# Reshaping a minibinder against FliW

The starting design is a helical minibinder of 94 residues that lies against the flagellar assembly factor FliW. Every structure and outcome here is a model's prediction rather than a measurement, and real binding may differ.

Target: MEIKTKAMGLVEIQDEQIIELVDGFYGFEEFHKYALLDSGKEPFFWVQSLDDQNLAFIVIDPFLFRPDYELDIDDELLKPIEAESPKDLLVFALVTIPPAGSPITANLQGPLIINKKNKKAFQAVLNDGKWNTKHDILAELNAAGRN

Starting binder: MSSKEYLEENFGVLKLYEVFTEEELEEIRKASKKLAKAYKKSKKYKDWKGELEELSELAEELAEKHGIPLNDVVWFVIVYFGGDGPFSFLLVPR

Computed backbone of the complex, before any changes:
Amino acid sequence: MEIKTKAMGLVEIQDEQIIELVDGFYGFEEFHKYALLDSGKEPFFWVQSLDDQNLAFIVIDPFLFRPDYELDIDDELLKPIEAESPKDLLVFALVTIPPAGSPITANLQGPLIINKKNKKAFQAVLNDGKWNTKHDILAELNAAGRN
Amino acid sequence: MSSKEYLEENFGVLKLYEVFTEEELEEIRKASKKLAKAYKKSKKYKDWKGELEELSELAEELAEKHGIPLNDVVWFVIVYFGGDGPFSFLLVPR
């Protein structure tokens, strides 16, 4: 399947790359269909809207830099994506690349949660107080990877 | 290694500053600032979508003109001109 993206032009995707955000992202609630794409720039991926070729989000696997990351999500929030087990979940953190002199950050408080079986997804809000919206990715990698 | 150094080594260290003319770089800067201003006025995508489209079209034009993969131009713009605009913020849920 080919899709048109503004950032990468025509891109060939497989059906398993297509996800449906049941309520969209915060601020982008009208956009439900996305493709998970390699960005060509490790370790980042694109979450590209299928309805607006100019709309895409950069995401990262949060466990790469924060292996102690925990998802404390009420089962009621998992019902719309029909998830029955944590093992069925794929998790991404949305990334901000800020002005020069500021760190690259990941939003660990508002992760993208995907059910691997049906590709339904939602953006969660974690409220346990451990995670914030601006985790410094490189600082966390240095701390986790201690020589 | 700082975030800027990491991005320059891995994403934005492409020599596109040497490829694009000063006029082209200024066009990118102006479009990025216009997008940032629109985003600052409203966090609703519909209210700054047009400015994003303008910047994306400029990136596409530059990629075609110089024979550069569009993805490389897009990442160049994000890394060096993202600033306070929604490019950086588009990558973060609100």
């Amino acid at each position: 399947m080919e899709i048109k993206t503004k950032a990468m032009g025509l891109v060939e995707i497989q059906d398993e790359q297509i996800i449906e955000l049941v309520d969209g992202f915060y601020g982008f609630e009208e956009f439900h269909k996305y493709a998970l794409l390699d960005s060509g720039k490790e370790p980042f991926f694109w979450v590209q809207s299928l309805d607006d070729q100019n709309l895409a989000f950069i995401v990262i696997d949060p466990f790469l830099f924060r292996p102690d990351y925990e998802l404390d999500i009420d089962d009621e929030l998992l019902k719309p994506i029909e998830a029955e087990s944590p093992k069925d979940l794929l998790v991404f953190a949305l990334v901000t690349i800020p002005p020069a002199g500021s760190p690259i950050t990941a939003n660990l408080q508002g992760p993208l949660i995907i059910n691997k079986k049906n590709k339904k997804a939602f953006q969660a809000v974690l409220n346990d107080g451990k995670w914030n919206t601006k985790h410094d990715i490189l600082a966390e990698l240095n701390a986790a990877g201690r020589n | 290694m700082s975030s800027k150094e990491y991005l320059e080594e891995n994403f934005g260290v492409l020599k596109l500053y040497e490829v694009f003319t000063e006029e082209e770089l200024e066009e990118i800067r102006k479009a990025s600032k216009k997008l940032a201003k629109a985003y600052k006025k409203s966090k609703k995508y519909k209210d700054w979508k047009g400015e994003l489209e303008e910047l994306s079209e400029l990136a596409e034009e530059l990629a075609e003109k110089h024979g550069i993969p569009l993805n490389d131009v897009v990442w160049f713009v994000i890394v060096y001109f993202g600033g306070d605009g929604p490019f950086s913020f588009l990558l973060v849920p609100r």

The binder's first helix rests on target Phe44, Ile104 and Leu138. Helix 4 reaches from target Phe28 across a polar stretch of Asp52, Asn54 and Lys6, while helix 5 sets Trp75 and Ile78 against target Trp46 and Ile97. Each variant is made from the template, the best design so far, and its substitutions are kept only if it comes out ahead.

## L52F + L91F

Binder Leu52 touches target Asn54, and Leu91 touches target Val95. What if both become phenylalanine? Predicted binding is weaker. The variant cannot be placed reliably on the target, so there are no contacts to explain why.

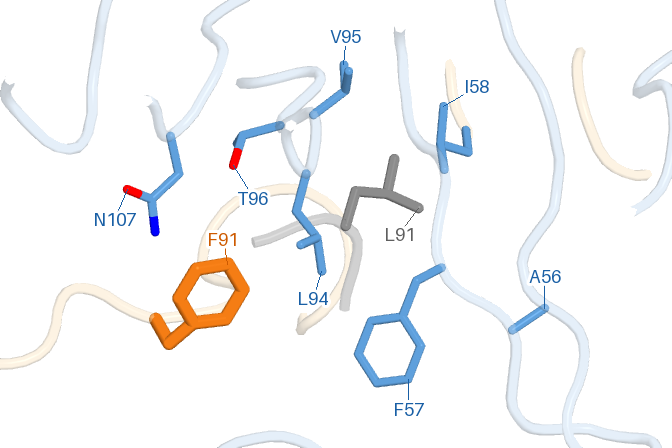
L91F is laid onto the earlier pose near target Phe57 and Val95, with the old side chain gray, the new one orange and target residues blue. The close-ups each come from a single predicted structure, whose polar contacts are dashed; the discussion ignores those that don't recur across predictions.

## Y6F + V74I

Binder Tyr6 leans on target Leu138, and Val74 on target Ala7. Does removing a hydroxyl from one and adding a carbon to the other matter? The prediction is about level. Both contacts survive, as might be expected of conservative substitutions, and Phe6 also reaches target Ile104.

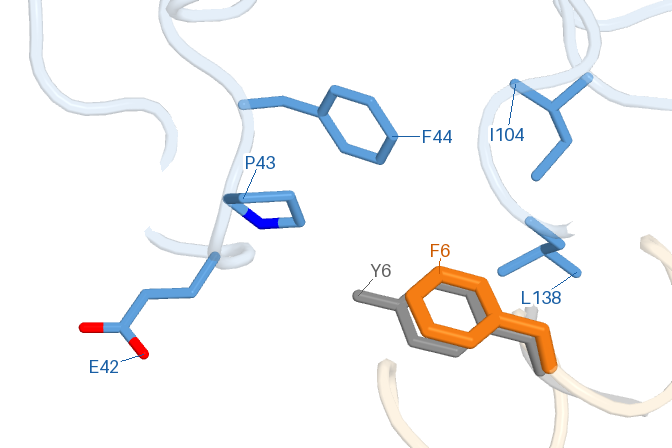
Y6F is shown beside target Ile104 and Leu138.

## L52E + L91F

What if binder Leu52, next to target Asn54, becomes glutamate while Leu91, on target Val95, becomes phenylalanine? Predicted binding hardly changes. Glu52 forms a salt bridge with target Lys6, but binder Glu60 loses its own, and Phe91 finds no lasting partner. One charge pair may simply replace another.

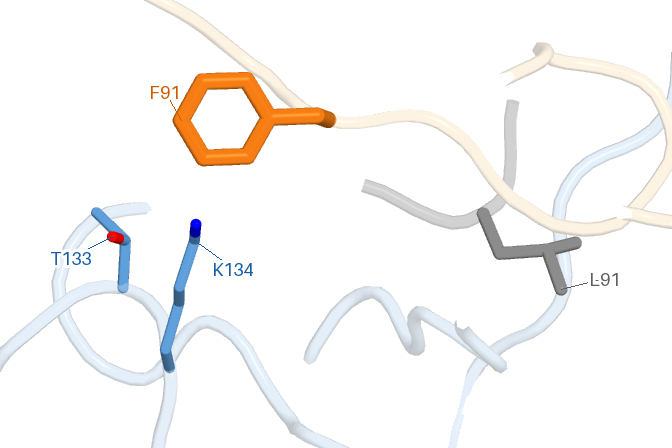
L91F appears near target Thr133 and Lys134, with the old binder laid onto the new pose.

## F89Y

Binder Phe89 has no consistent contact with the target. What does adding a hydroxyl do? The variant is predicted to bind more tightly and becomes the template. Tyr89 meets target Phe28, and binder Phe87 gains a backbone hydrogen bond to target Lys6, although binder Ser56 and Glu60 let go of that lysine. Better seating of helix 6 is a plausible reason.

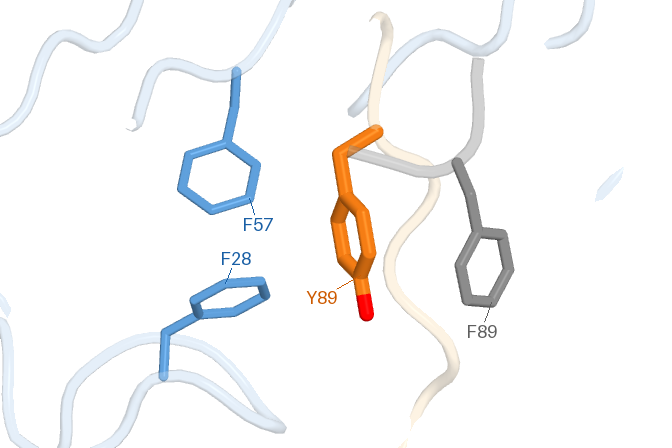
F89Y is shown with target Phe28 and Phe57.

## N71Q

Binder Asn71 touches target Met8 and hydrogen-bonds to the backbone of Ala7 and Ser39. How does a longer amide fare? It finishes about even in the prediction. Gln71 keeps both bonds and adds contact with target Ala7 and Lys41, suggesting that either length serves.

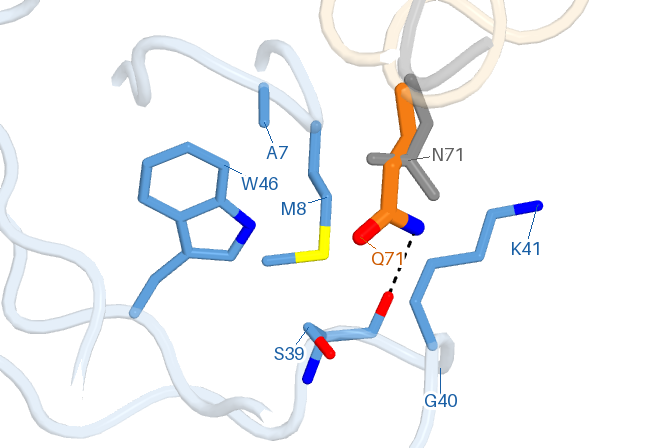
N71Q sits among target Ala7, Met8, Ser39 and Lys41.

## S56A + L70N

Binder Ser56 hydrogen-bonds to target Asn54, and Leu70 covers target Ala7. What happens when the first turns nonpolar and the second polar? The pair is predicted to weaken binding. Asn70 bonds to the backbone of target Lys6 and Ala7, while Ala56 touches Lys6 and gives up Asn54. Either the lost serine bond or the lost leucine packing could be responsible.

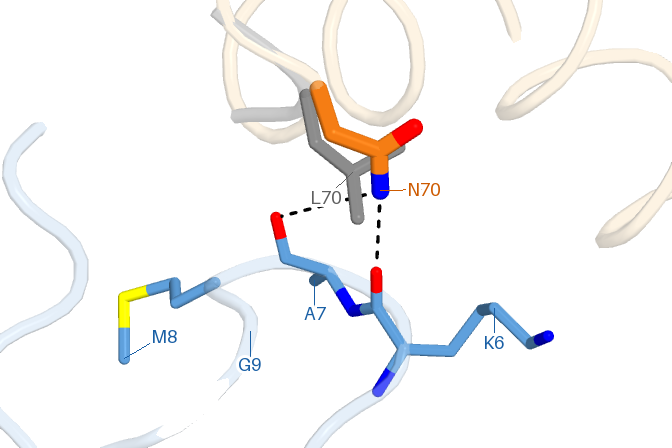
L70N is shown beside target Lys6 and Ala7.

## Y6I + L91V

In this template, binder Tyr6 touches target Leu138 and bonds to the backbone of Glu42, while binder Leu91 nestles among target Phe25, Phe28, Phe57 and Leu94. How do smaller, branched residues compare? They come out behind in the prediction. Ile6 loses the hydrogen bond, and Val91 gains target Tyr26 but leaves Phe25, Phe28 and Leu94. Shorter reach at either site may be the cost.

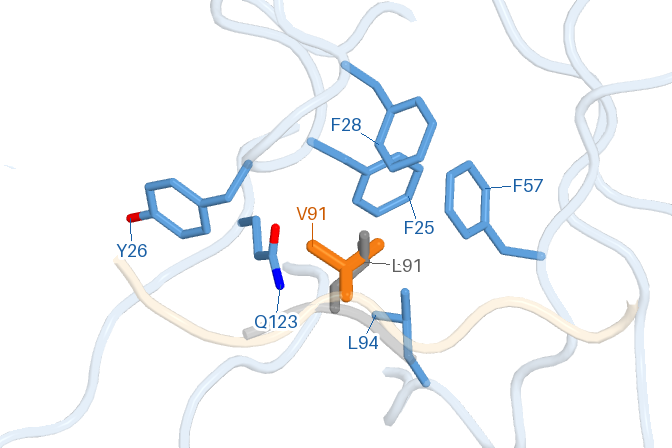
L91V is shown with target Phe25, Tyr26, Phe28, Phe57 and Leu94.

## Y6F + L52K

What if binder Tyr6, by target Glu42 and Leu138, loses its hydroxyl while Leu52, on target Asn54, becomes lysine? This variant is predicted to bind more weakly. Phe6 retains only Leu138, Lys52 bonds to the Asn54 backbone, and binder Asn71 and Phe87 each lose a backbone bond. A positive charge near target Lys6 may be unwelcome, though neither substitution is isolated.

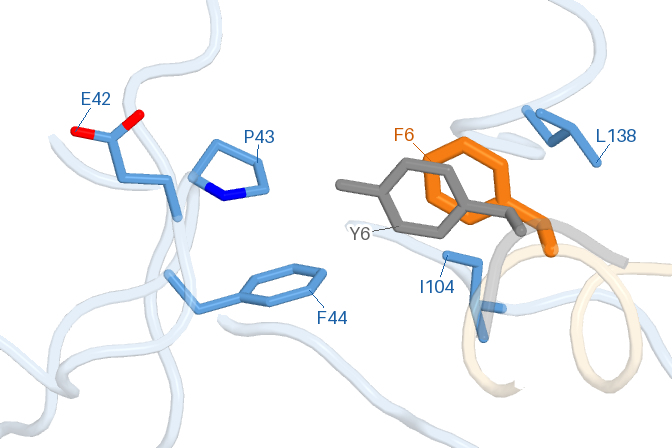
Y6F appears with target Glu42, Ile104 and Leu138.

## N10R + K15E

Neither binder Asn10 nor Lys15 holds on to the target. What comes of placing arginine and glutamate there? Predicted binding is stronger, and both join the template. Arg10 reaches the backbone of target Glu42 with a hydrogen bond, while Glu15 has no regular partner. A long, positive side chain beside an acidic residue is the visible explanation, but Glu15 could help indirectly.

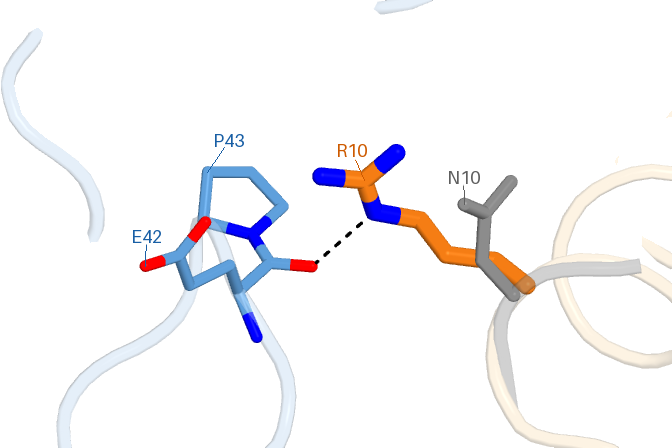
N10R is shown next to target Glu42 and Pro43.

## V74I

Binder Val74 still rests on target Ala7. What does isoleucine do by itself? It is predicted to weaken binding. Ile74 keeps Ala7, while target Lys6 trades binder Phe87 for Glu60. Because this substitution was tolerated alongside Y6F in the starting design, its effect probably depends on its surroundings.

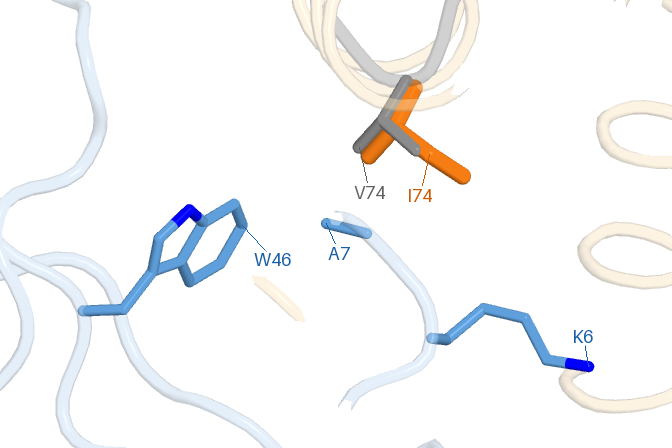
V74I lies near target Lys6, Ala7 and Trp46.

## S3I

Binder Ser3 touches target Pro103 and Ile104 and hydrogen-bonds to the latter's backbone. How does a hydrophobic residue do here? The variant falls behind in the prediction. Ile3 contacts target Ile104 and Leu138, but the hydrogen bond disappears, as does one from binder Ser88 to target Ile97. The hydroxyl seems worth more than added bulk.

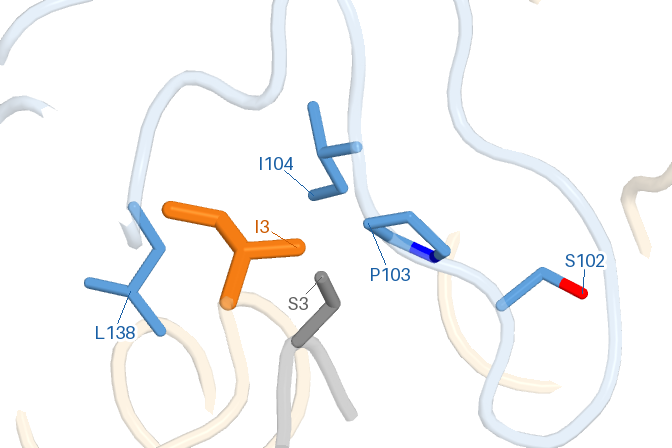
S3I is shown with target Pro103, Ile104 and Leu138.

## Y6E + L7V

Binder Tyr6 lies against target Leu138, and Leu7 against target Ile97 and Ile104. What follows from making one acidic and the other shorter? Weaker binding is predicted. Glu6 only grazes the target, Val7 loses Ile97, and binder Ser3 loses its contacts. Helix 1 probably needs larger nonpolar side chains to stay seated.

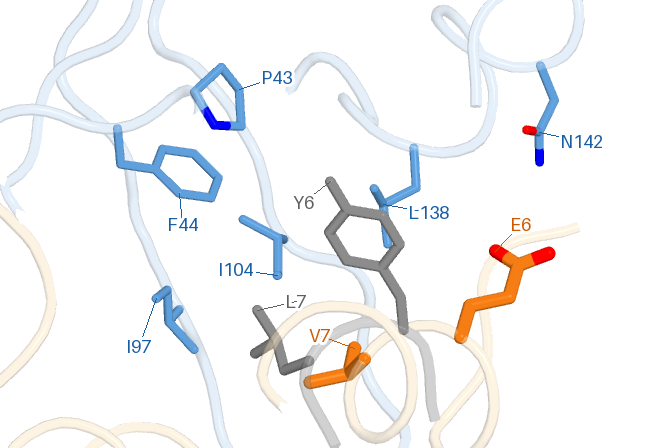
Y6E and L7V face target Ile97, Ile104 and Leu138.

## F87I

Binder Phe87 touches target Lys6 and makes a backbone hydrogen bond to it. Does trading the ring for isoleucine matter? Predicted binding is much the same, so the template stands. Ile87 instead meets target Leu55 and Phe57, and binder Ser88 and Leu91 gain backbone bonds, perhaps balancing the loss.

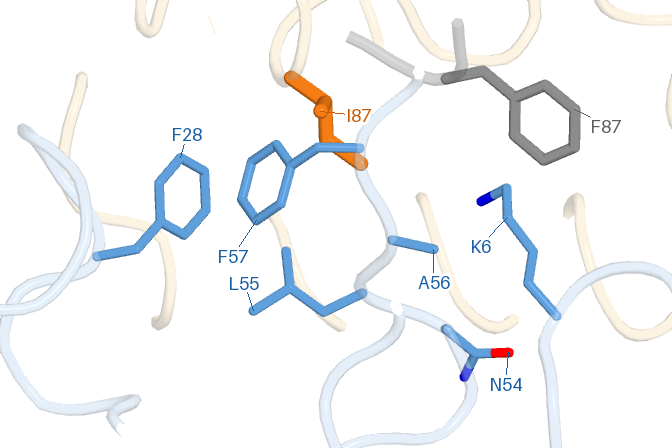
F87I appears with target Lys6, Leu55 and Phe57, with the old binder laid onto the new pose.

## E53L

Binder Glu53 only brushes target Asn54. What does leucine change? The variant is predicted to bind more weakly. Leu53 makes the same glancing approach, so the contacts do not explain the result.

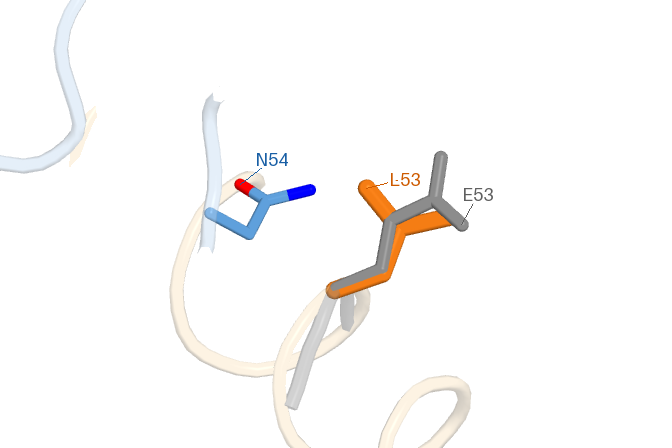
E53L is shown beside target Asn54.

## S56D + F87I

Binder Ser56 bonds to target Asn54, and Phe87 to target Lys6. How do aspartate and isoleucine fare together? They come out ahead in the prediction, and both enter the template. Asp56 keeps the Asn54 bond and adds a salt bridge to Lys6, while Ile87 has no persistent contact. Since F87I alone made little difference, the aspartate likely supplies the gain, though it may depend on its companion.

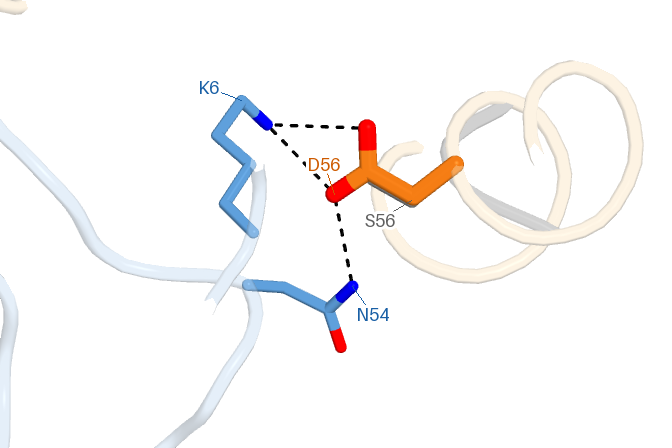
S56D is shown with target Lys6 and Asn54.

## D56E + P93V

Binder Asp56 bonds to target Lys6 and Asn54, while Pro93 skims target Tyr26, Asn107, Gly110 and Gln123. What if the acid lengthens and the proline becomes valine? Predicted binding is far weaker. Glu56 touches both partners but loses the salt bridge and hydrogen bond, and Val93 meets target Thr133. A misplaced carboxylate, a looser tail or both could be responsible.

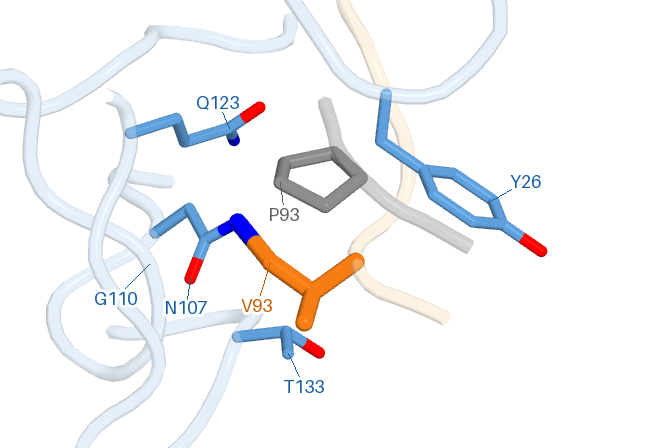
P93V appears among target Tyr26, Asn107, Gln123 and Thr133.

## K49R + L91I

Binder Lys49 forms a salt bridge with target Asp52, and Leu91 now touches target Phe57. What do their close chemical relatives do? They leave predicted binding about where it was and are not kept. Arg49 preserves the bridge and Ile91 shifts to target Tyr26, apparently an even exchange.

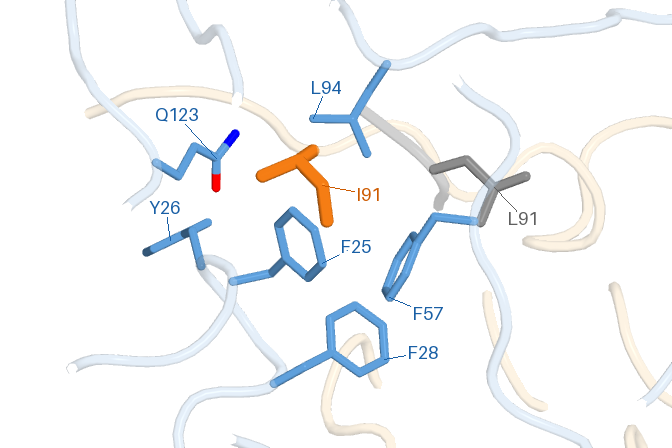
L91I is shown near target Tyr26 and Phe57, with the old binder laid onto the new pose.

## What FliW wants from a binder

The best design carries N10R + K15E + S56D + F87I + F89Y. It comes out far ahead of the start in the prediction, with a confidently modelled interface.

Final binder: MSSKEYLEERFGVLELYEVFTEEELEEIRKASKKLAKAYKKSKKYKDWKGELEELDELAEELAEKHGIPLNDVVWFVIVYFGGDGPISYLLVPR

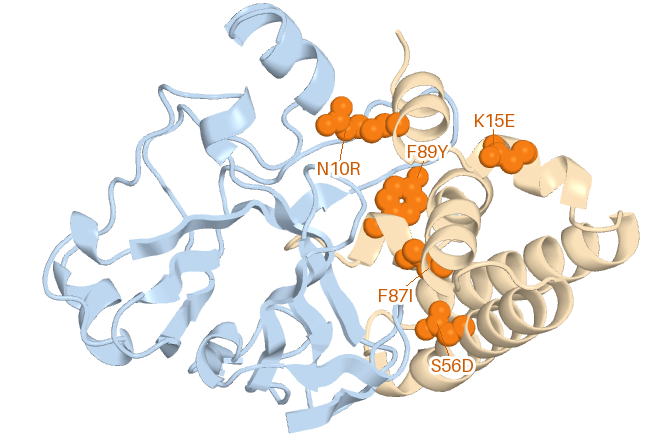
The whole final complex shows the target in pale blue and the binder in pale orange, with side chains that differ from the start as orange spheres.

The predictions favor hydrophobic contacts bordered by well-placed polar groups. Binder Trp75 and Ile78 cover target Trp46 and Ile97, binder Tyr45 and Trp48 meet target Phe28, and binder Phe11 lies on target Phe44, although none of these was varied. Tyrosine is favored at binder position 89, even though its Phe28 contact does not persist in the final model.

Along helix 1, the predictions favor serine at 3, an aromatic ring at 6, leucine at 7 and, with Glu15 alongside, arginine at 10 facing target Glu42. Along helix 4, they favor a positive residue at 49 for target Asp52 and aspartate at 56 for target Lys6 and Asn54. Position 71 accepts either amide.

They argue against hydrophobic replacements for binder Ser3 and Glu53, and give no reason to enlarge Val74. With less certainty, because the substitutions came in pairs, they also discourage shrinking residues 6, 7 or 91, placing phenylalanine or lysine at 52, making Leu70 polar while removing the hydrogen bond at 56, and especially lengthening Asp56 while replacing Pro93.